Fitting a nanobody to a cyanobacterial adenylyltransferase

A surface that mixes exposed backbone, greasy side chains and charges poses a chemical problem: a binder has to cover the nonpolar parts while giving each buried polar group a substitute for water. The site on nicotinate-nucleotide adenylyltransferase from Cyanophyceae was such a surface, built from strands, helices and loops. The binder was a nanobody of 126 residues.

Target sequence: MTKIALFGTSADPPTAGHQSIIHWLSNNFDYVGIWAADNPYKDHKTSLDHRLAMLKLLIDDVDSPGDNIYLSKSLSHRRSLISVGKAKEIWGENSDYFFVIGSDIVKQIRQWYRIDELLAQVSLLIVPRPGYTINESDLKALEDIGGKCQIADLNAPAVSSTAYRKDGNENVLIQPVQDYIHQEKLYA

Starting nanobody: EVQLVESGGGLVQAGDSLRLSCTASGRTLSNAIVAWFRQAPGKEREFVSVIRMRNGRTDYADSVRGRFSISADSAKNTVYLQMNSLKPEDTAVYYCAVWYVEVGRNVLIIESEIHWGQGTQVTVSS

The predicted pose of the binder on its target:
Amino acid sequence: MTKIALFGTSADPPTAGHQSIIHWLSNNFDYVGIWAADNPYKDHKTSLDHRLAMLKLLIDDVDSPGDNIYLSKSLSHRRSLISVGKAKEIWGENSDYFFVIGSDIVKQIRQWYRIDELLAQVSLLIVPRPGYTINESDLKALEDIGGKCQIADLNAPAVSSTAYRKDGNENVLIQPVQDYIHQEKLYA
Amino acid sequence: EVQLVESGGGLVQAGDSLRLSCTASGRTLSNAIVAWFRQAPGKEREFVSVIRMRNGRTDYADSVRGRFSISADSAKNTVYLQMNSLKPEDTAVYYCAVWYVEVGRNVLIIESEIHWGQGTQVTVSS
Repeated sequence: MTKIALFGTSADPPTAGHQSIIHWLSNNFDYVGIWAADNPYKDHKTSLDHRLAMLKLLIDDVDSPGDNIYLSKSLSHRRSLISVGKAKEIWGENSDYFFVIGSDIVKQIRQWYRIDELLAQVSLLIVPRPGYTINESDLKALEDIGGKCQIADLNAPAVSSTAYRKDGNENVLIQPVQDYIHQEKLYA
Repeated sequence: EVQLVESGGGLVQAGDSLRLSCTASGRTLSNAIVAWFRQAPGKEREFVSVIRMRNGRTDYADSVRGRFSISADSAKNTVYLQMNSLKPEDTAVYYCAVWYVEVGRNVLIIESEIHWGQGTQVTVSS
């Protein structure tokens, strides 16, 4: 069965952490579908088009990825259930879909729009992030509403977009993204 | 301007075969994702089959798996759906759909607009 990783991310800006995740996904799944999240619970600092441009730069900088990394603006939707529905038009109803989240999202994902319907259509692939422990009780709560959870076997760098925006540490970003940010005068 | 023209539909008997064609003009299919959908009267449009032109990989709805085969002729900018062992429940209008893909260094960018053909009728009598 074809395995599809679905990775919606704010990418505001995208970091070396996002790059590590995308690289790992490209070598562990048949296809990887990526979009810039349009999350109504977040105050995005940059436009959707800027975030897509930065994701393109990030993906194009990956060393030796699979030939399977797809970026789509049409998958960008405020509600993940809708994004997954659109992904099924691209990769088929009978594919095995894995919805990627960081461990920082595990506690709050139960509050998402019609989460039970989303979980009926995908497995959750949880990427461990330093500082965000994956508790068995949180996994049990997801399983109780139909979630099928797997933990990704990767060691992502301890970096975040929020830390960049607050601390100005450009070392969390790859050079092409830094250059784009400076050229377009973002996050100033 | 991109145009998609389906052909090959018709009236056949159960057990017969048909081959549908979807030919694109205005733009090459060489890296596109091309799918067939069908819509029976009073029903929602459903996925039938898809081919990823870049690597030749295909997939099928369970209802047609083993009976239908999707293929492509890149030189003719055409995708085919070979339909064998047709059943009355295969009766529908068949549409091709194309997602064009822009190829970067590593990224494959799926363009937002989906291009649809006008459809070709397939009717299978018992």

All structures and outcomes here were computed from models of the interface, not measured. Numbering is sequential along each chain and follows no antibody scheme.

In the starting model, the binder's CDR3 loop paired its backbone with target Ile69 and Leu71 and reached the helix bearing Lys56 and Asp60. CDR2 lay by target Asp30, Tyr31 and Asp67. This design was the first running best.

Round 1 put alanine in place of both Asp59 and Ser112. Binder Asp59 had grazed target Trp91 and Ser95, and Ser112 had grazed target Lys73 and Ser74. In the computational screen, the pair was predicted to leave binding about unchanged, and it was not kept. Ala59 brushed target Trp91 and Gly92, Ala112 rested on target Lys73, and binder Arg57 lost its salt bridge to target Asp30. Neither original side chain seemed essential.

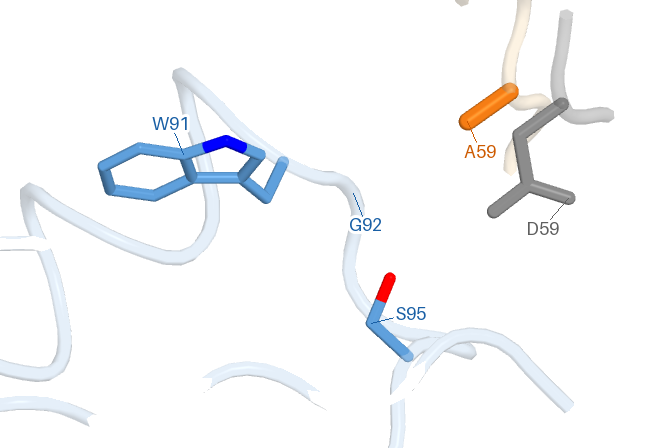
Alanine in place of Asp59, with the old side chain gray, the new one orange, and target Trp91, Gly92 and Ser95 blue. These views use one predicted model apiece and draw its polar contacts as dashes; a bond that most other predictions lack is treated as absent in the text.

Round 2 put lysine in place of Ile33, which had packed against target Ile90, and serine in place of Asn55, which had skimmed target Tyr31. The binder bearing both was predicted to stick far worse than the running best. No reliable bound arrangement emerged. A charge beside a nonpolar patch may have been costly, but the two substitutions were not separated.

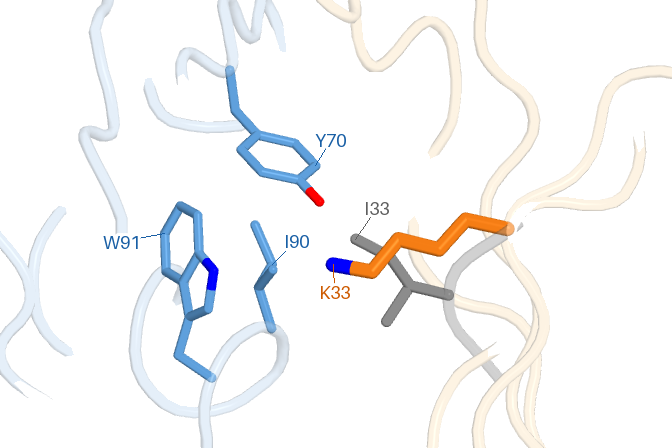
Lysine in place of Ile33, near target Tyr70, Ile90 and Trp91.

Round 3 tried tyrosine in place of Arg105 and alanine in place of Ile109. Arg105 had lain against target Asp60 and offered it a backbone hydrogen bond, while Ile109 had leaned on target Lys56. In summary, the prediction was a large setback. The binder could not be placed with confidence, so no contacts showed which change was responsible.

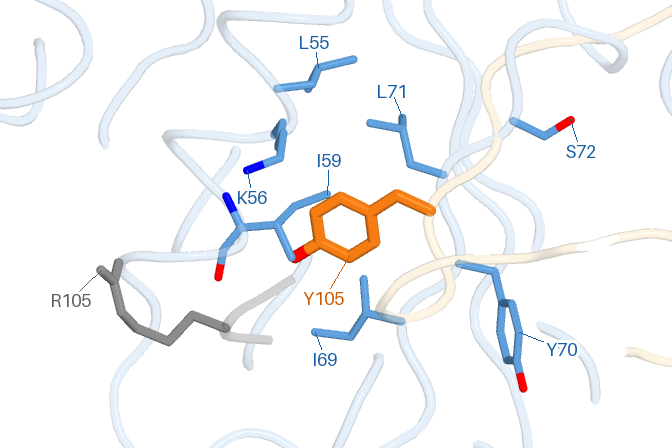
Tyrosine in place of Arg105, laid onto the earlier design's pose, with target residues including Lys56, Ile59 and Tyr70.

Round 4 put serine in place of Leu108, which had covered target Tyr70 and paired its backbone with target Ile69 and Leu71. The screen predicted weaker binding. Serine kept those contacts, but binder Arg105 and Val107 lost their backbone hydrogen bonds to target Asp60, and Val107 traded target Lys56 for Ile69. A small polar side chain probably covered the tyrosine ring and steadied the loop less well.

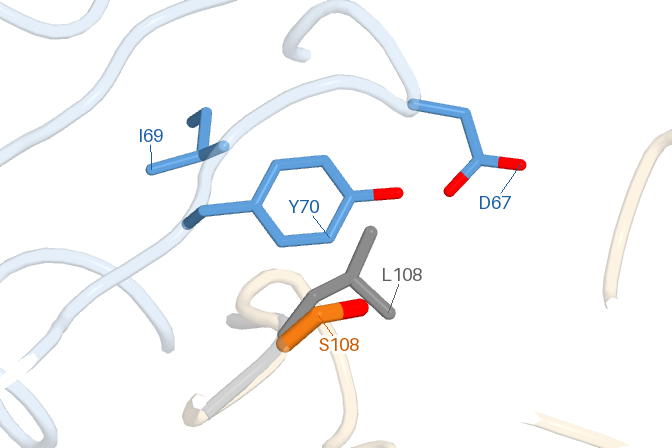
Serine in place of Leu108, near target Asp67, Ile69 and Tyr70.

Round 5 put lysine in place of Arg54, the salt-bridge partner of target Asp67. This binder was expected to hold the target less well than the running best. Lysine still formed the bridge, so the contacts did not explain the loss. Arginine's broad guanidinium group may have met the carboxylate with better geometry.

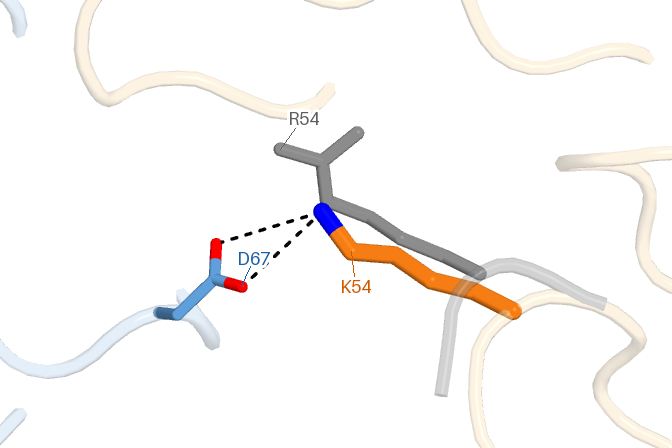
Lysine in place of Arg54, beside target Asp67.

Round 6 put aspartate in place of both Asn55, previously in faint contact with target Tyr31, and Ser112, at the fringe of target Lys73 and Ser74. The predicted result was an improvement, and this became the running best. Asp55 packed against target Tyr31 and hydrogen-bonded to it, while Asp112 rested on target Lys73. Binder Arg52 also gained a hydrogen bond to that tyrosine, and binder Asp59 engaged target Gly92 and the Glu93 backbone. A richer polar network plausibly helped, as might an acid near a lysine, but neither substitution could be credited alone.

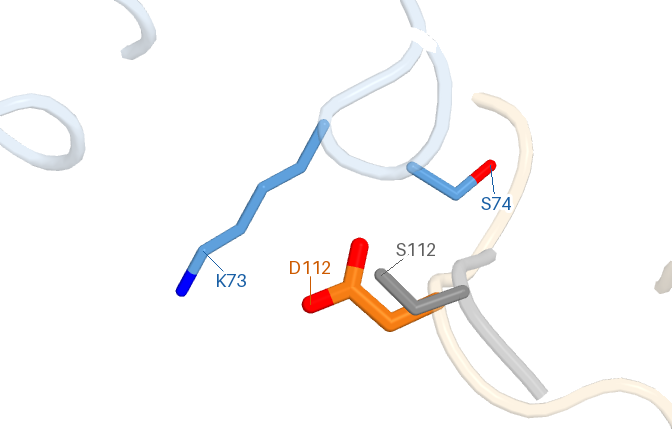
Aspartate in place of Ser112, near target Lys73 and Ser74.

Round 7 put asparagine in place of Arg52. The arginine had lain against target Tyr31 and Trp91, hydrogen-bonding to the tyrosine and to the backbone of target Ile90 and Trp91. The substitution was predicted to strengthen binding and joined the two aspartates in the running best. Asn52 stayed against target Tyr31 and hydrogen-bonded to both it and Tyr70, while binder Leu108 picked up target Asn68. A short amide apparently suited the two tyrosines better than a long cation did.

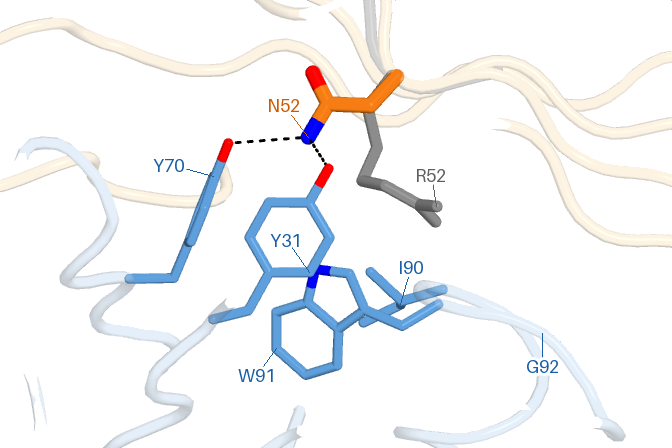
Asparagine in place of Arg52, among target Tyr31, Tyr70, Ile90, Trp91 and Gly92.

Round 8 tried arginine in place of Trp99, whose ring had rested on target Glu89 and Ile90. The variant was predicted to stick about as well as the running best and was not adopted. Arg99 formed a salt bridge with the glutamate and still touched the isoleucine. The charge pair may have roughly repaid the lost aromatic surface.

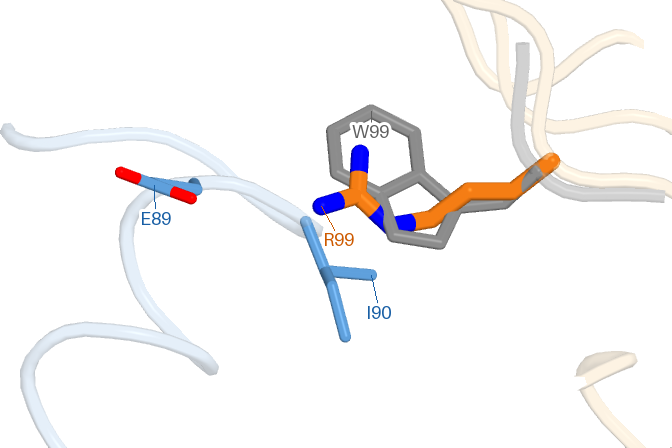
Arginine in place of Trp99, beside target Glu89 and Ile90.

Round 9 put glutamine in place of Arg54, which had bridged to target Asp67, and leucine in place of Asp112, which had touched target Lys73. The computed outcome was a large setback. Modelling found no trustworthy complex. Each substitution removed a charge near an opposite one on the target, a plausible cost, though their shares remained unknown.

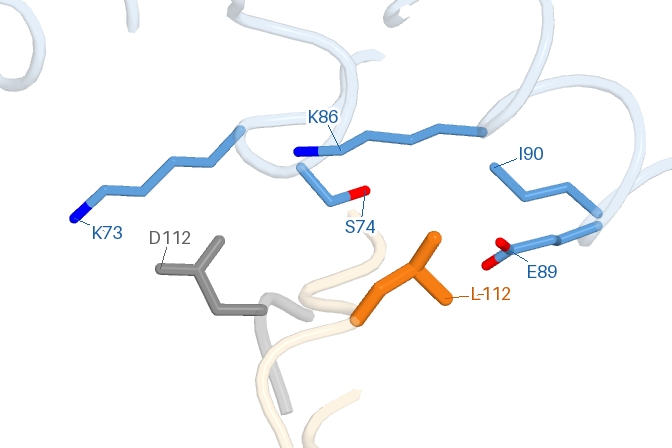
Leucine in place of Asp112, with target Lys73, Ser74, Lys86, Glu89 and Ile90.

Round 10 put alanine in place of Ile110, which had nestled among target Tyr70, Ser72, Ile90 and Trp91 while pairing its backbone with Leu71. The screen predicted much weaker binding. Ala110 kept the backbone pairing but lost all that packing, and binder Arg105 and Val107 gave up contacts with target Asp60. A methyl group was probably too small to fill this largely hydrophobic pocket.

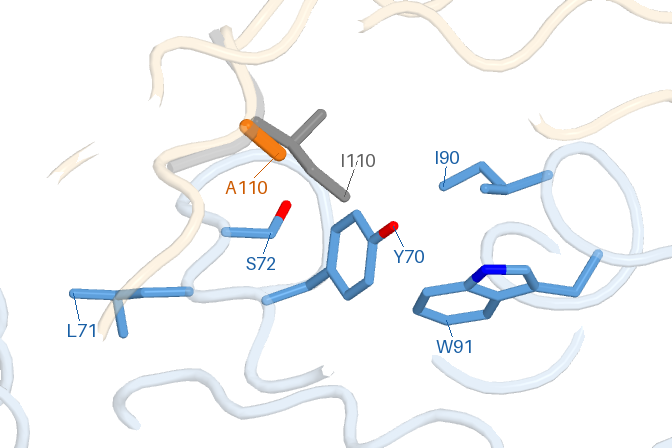
Alanine in place of Ile110, among target Tyr70, Leu71, Ser72, Ile90 and Trp91.

Round 11 put isoleucine in place of Leu108, which had touched target Asn68 and Tyr70 alongside its backbone pairing. This binder was expected to hold about as well as the running best, which stayed as it was. Ile108 retained the pairing and the tyrosine contact but not the asparagine, and binder Val101 lost touch with target Tyr70. Set beside the serine result, this suggested that nonpolar bulk mattered more than exact branching.

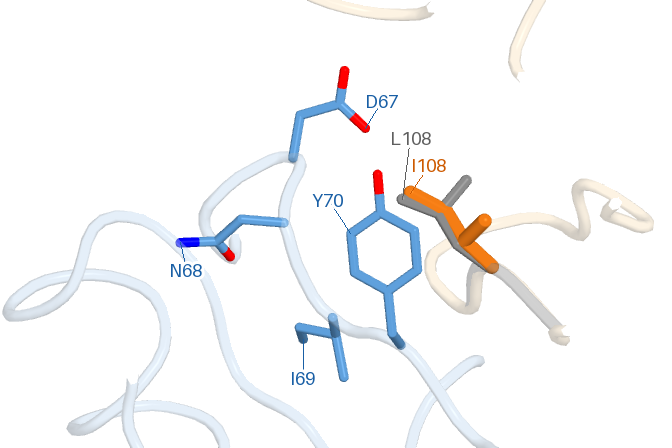
Isoleucine in place of Leu108, near target Asp67, Asn68, Ile69 and Tyr70.

Round 12 combined arginine in place of Ala35, which had made no lasting target contact, with proline in place of Leu108, the backbone partner of target Ile69 and Leu71. The prediction amounted to a large setback, with no dependable placement of the binder. Proline lacks the amide hydrogen used in strand pairing, a likely cause, although the bulky arginine could also have disturbed the nanobody.

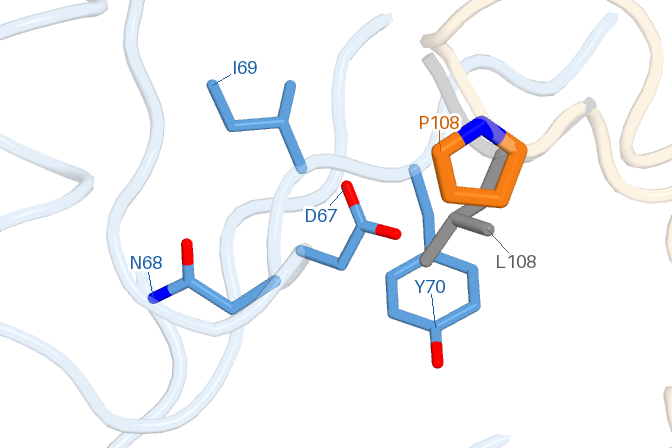
Proline in place of Leu108, near target Asp67, Asn68, Ile69 and Tyr70.

Round 13 put leucine in place of Asn106 and glutamine in place of Asp112. Asn106 had hydrogen-bonded to the backbone of target Ile59, Asp60 and Val62 and touched Pro65, while Asp112 had met target Lys73. The pair was predicted to weaken binding greatly, and the bound geometry was left uncertain. Leucine's side chain cannot form hydrogen bonds, which probably mattered, but its effect was not isolated.

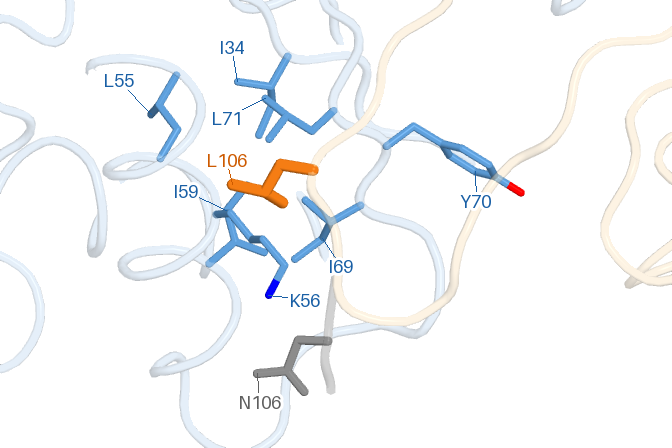
Leucine in place of Asn106, laid onto the earlier design's pose, with target residues including Lys56, Ile59 and Ile69.

Round 14 tried phenylalanine in place of Asn52, the hydrogen-bond partner of target Tyr31 and Tyr70. The resulting binder was predicted to stick worse than the running best. The ring packed against both tyrosines and target Ile90 and Trp91, but the hydrogen bonds vanished, and binder Asp55 and Asp59 lost contacts too. Added nonpolar contact seemingly did not repay the disrupted polar network.

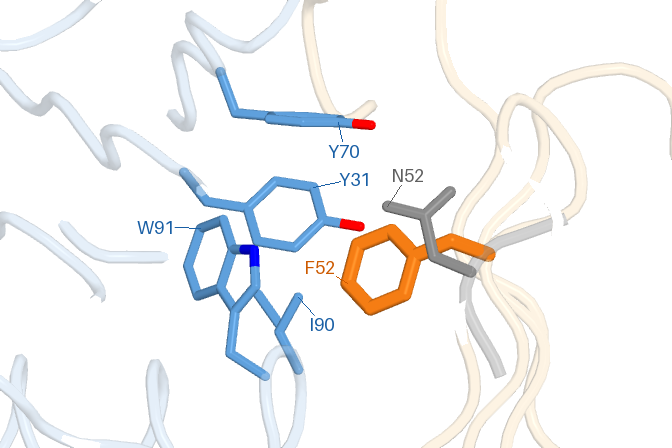
Phenylalanine in place of Asn52, among target Tyr31, Tyr70, Ile90 and Trp91.

Round 15 put serine in place of Gly104, which had scarcely reached target Asp60. In summary, the change was computed to be neutral, and it was not retained. Ser104 hydrogen-bonded to target Lys56 and Asp60, while binder Val107 lost its hold on that aspartate. The gain and loss may have cancelled.

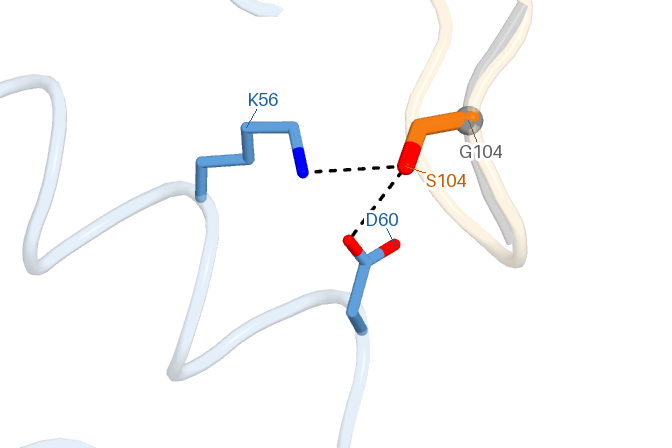
Serine in place of Gly104, near target Lys56 and Asp60.

Round 16 put valine in place of Arg54, the binder's counter-charge to target Asp67. The screen predicted weaker binding. Val54 only brushed target Tyr70, binder Asn52 stopped packing against target Tyr31, and binder Leu108 left target Asn68. As with lysine, the result suggested that arginine's particular reach and head group suited this position.

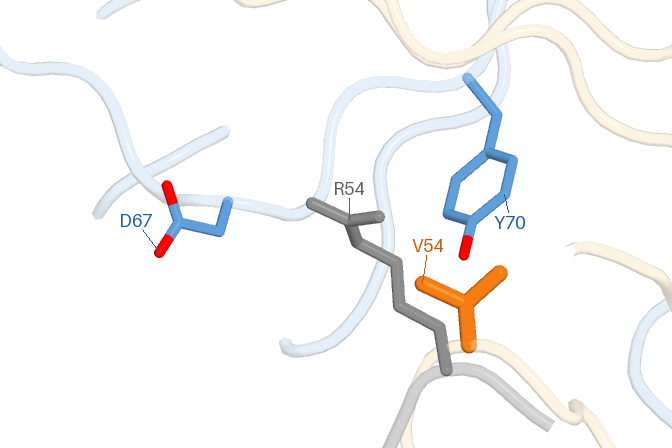
Valine in place of Arg54, near target Asp67 and Tyr70.

Round 17 put lysine in place of Gly104, again starting from a glancing contact with target Asp60. This binder was predicted to stick about as well as the running best and was not kept. Lys104 lay against target Lys56, while binder Arg105 and Val107 lost contacts with that helix. Like serine, it appeared merely to redistribute the interactions.

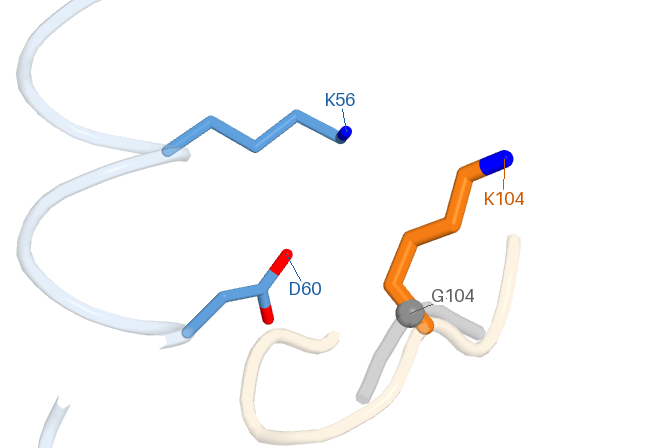
Lysine in place of Gly104, near target Lys56 and Asp60.

The overall best was the design from round 7, carrying asparagine in place of Arg52 and aspartate in place of both Asn55 and Ser112. It was predicted to bind far better than the starting nanobody, and its interface was modelled with confidence.

Final nanobody: EVQLVESGGGLVQAGDSLRLSCTASGRTLSNAIVAWFRQAPGKEREFVSVINMRDGRTDYADSVRGRFSISADSAKNTVYLQMNSLKPEDTAVYYCAVWYVEVGRNVLIIEDEIHWGQGTQVTVSS

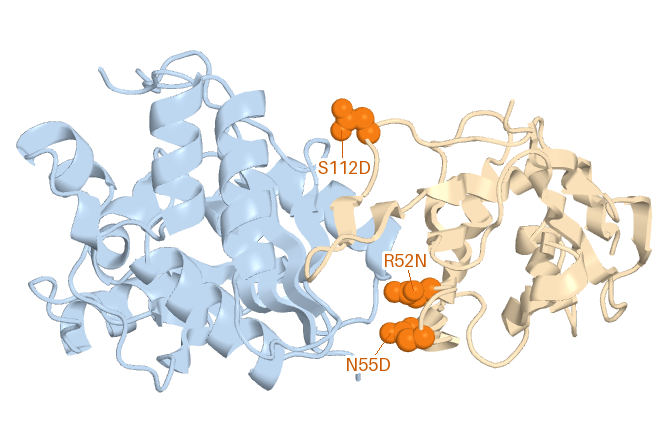
The whole final complex, with the target pale blue, the binder pale orange and the side chains that differ from the start as orange spheres.

The predictions favored a CDR3 paired with the backbone of target Ile69 and Leu71 and supported by nonpolar bulk: isoleucine at binder position 110 to fill the pocket, and leucine or isoleucine at 108 over target Tyr70. Binder Ile33, Arg105, Asn106 and Ile109 also looked worth keeping, though each was changed only as part of a pair. In CDR2, the models preferred specific polar partners: asparagine at 52 for the two target tyrosines and arginine at 54 for target Asp67. Aspartates at binder positions 55 and 112 were favored together, while 99 and 104 tolerated the alternatives tried.

The predictions argued against small side chains at binder positions 108 and 110, phenylalanine at 52, and replacing Arg54, even with lysine. Less directly, they warned against proline in the paired strand, a charge at binder position 33 and a nonpolar side chain at 106. They favored new contacts that left the neighboring ones intact.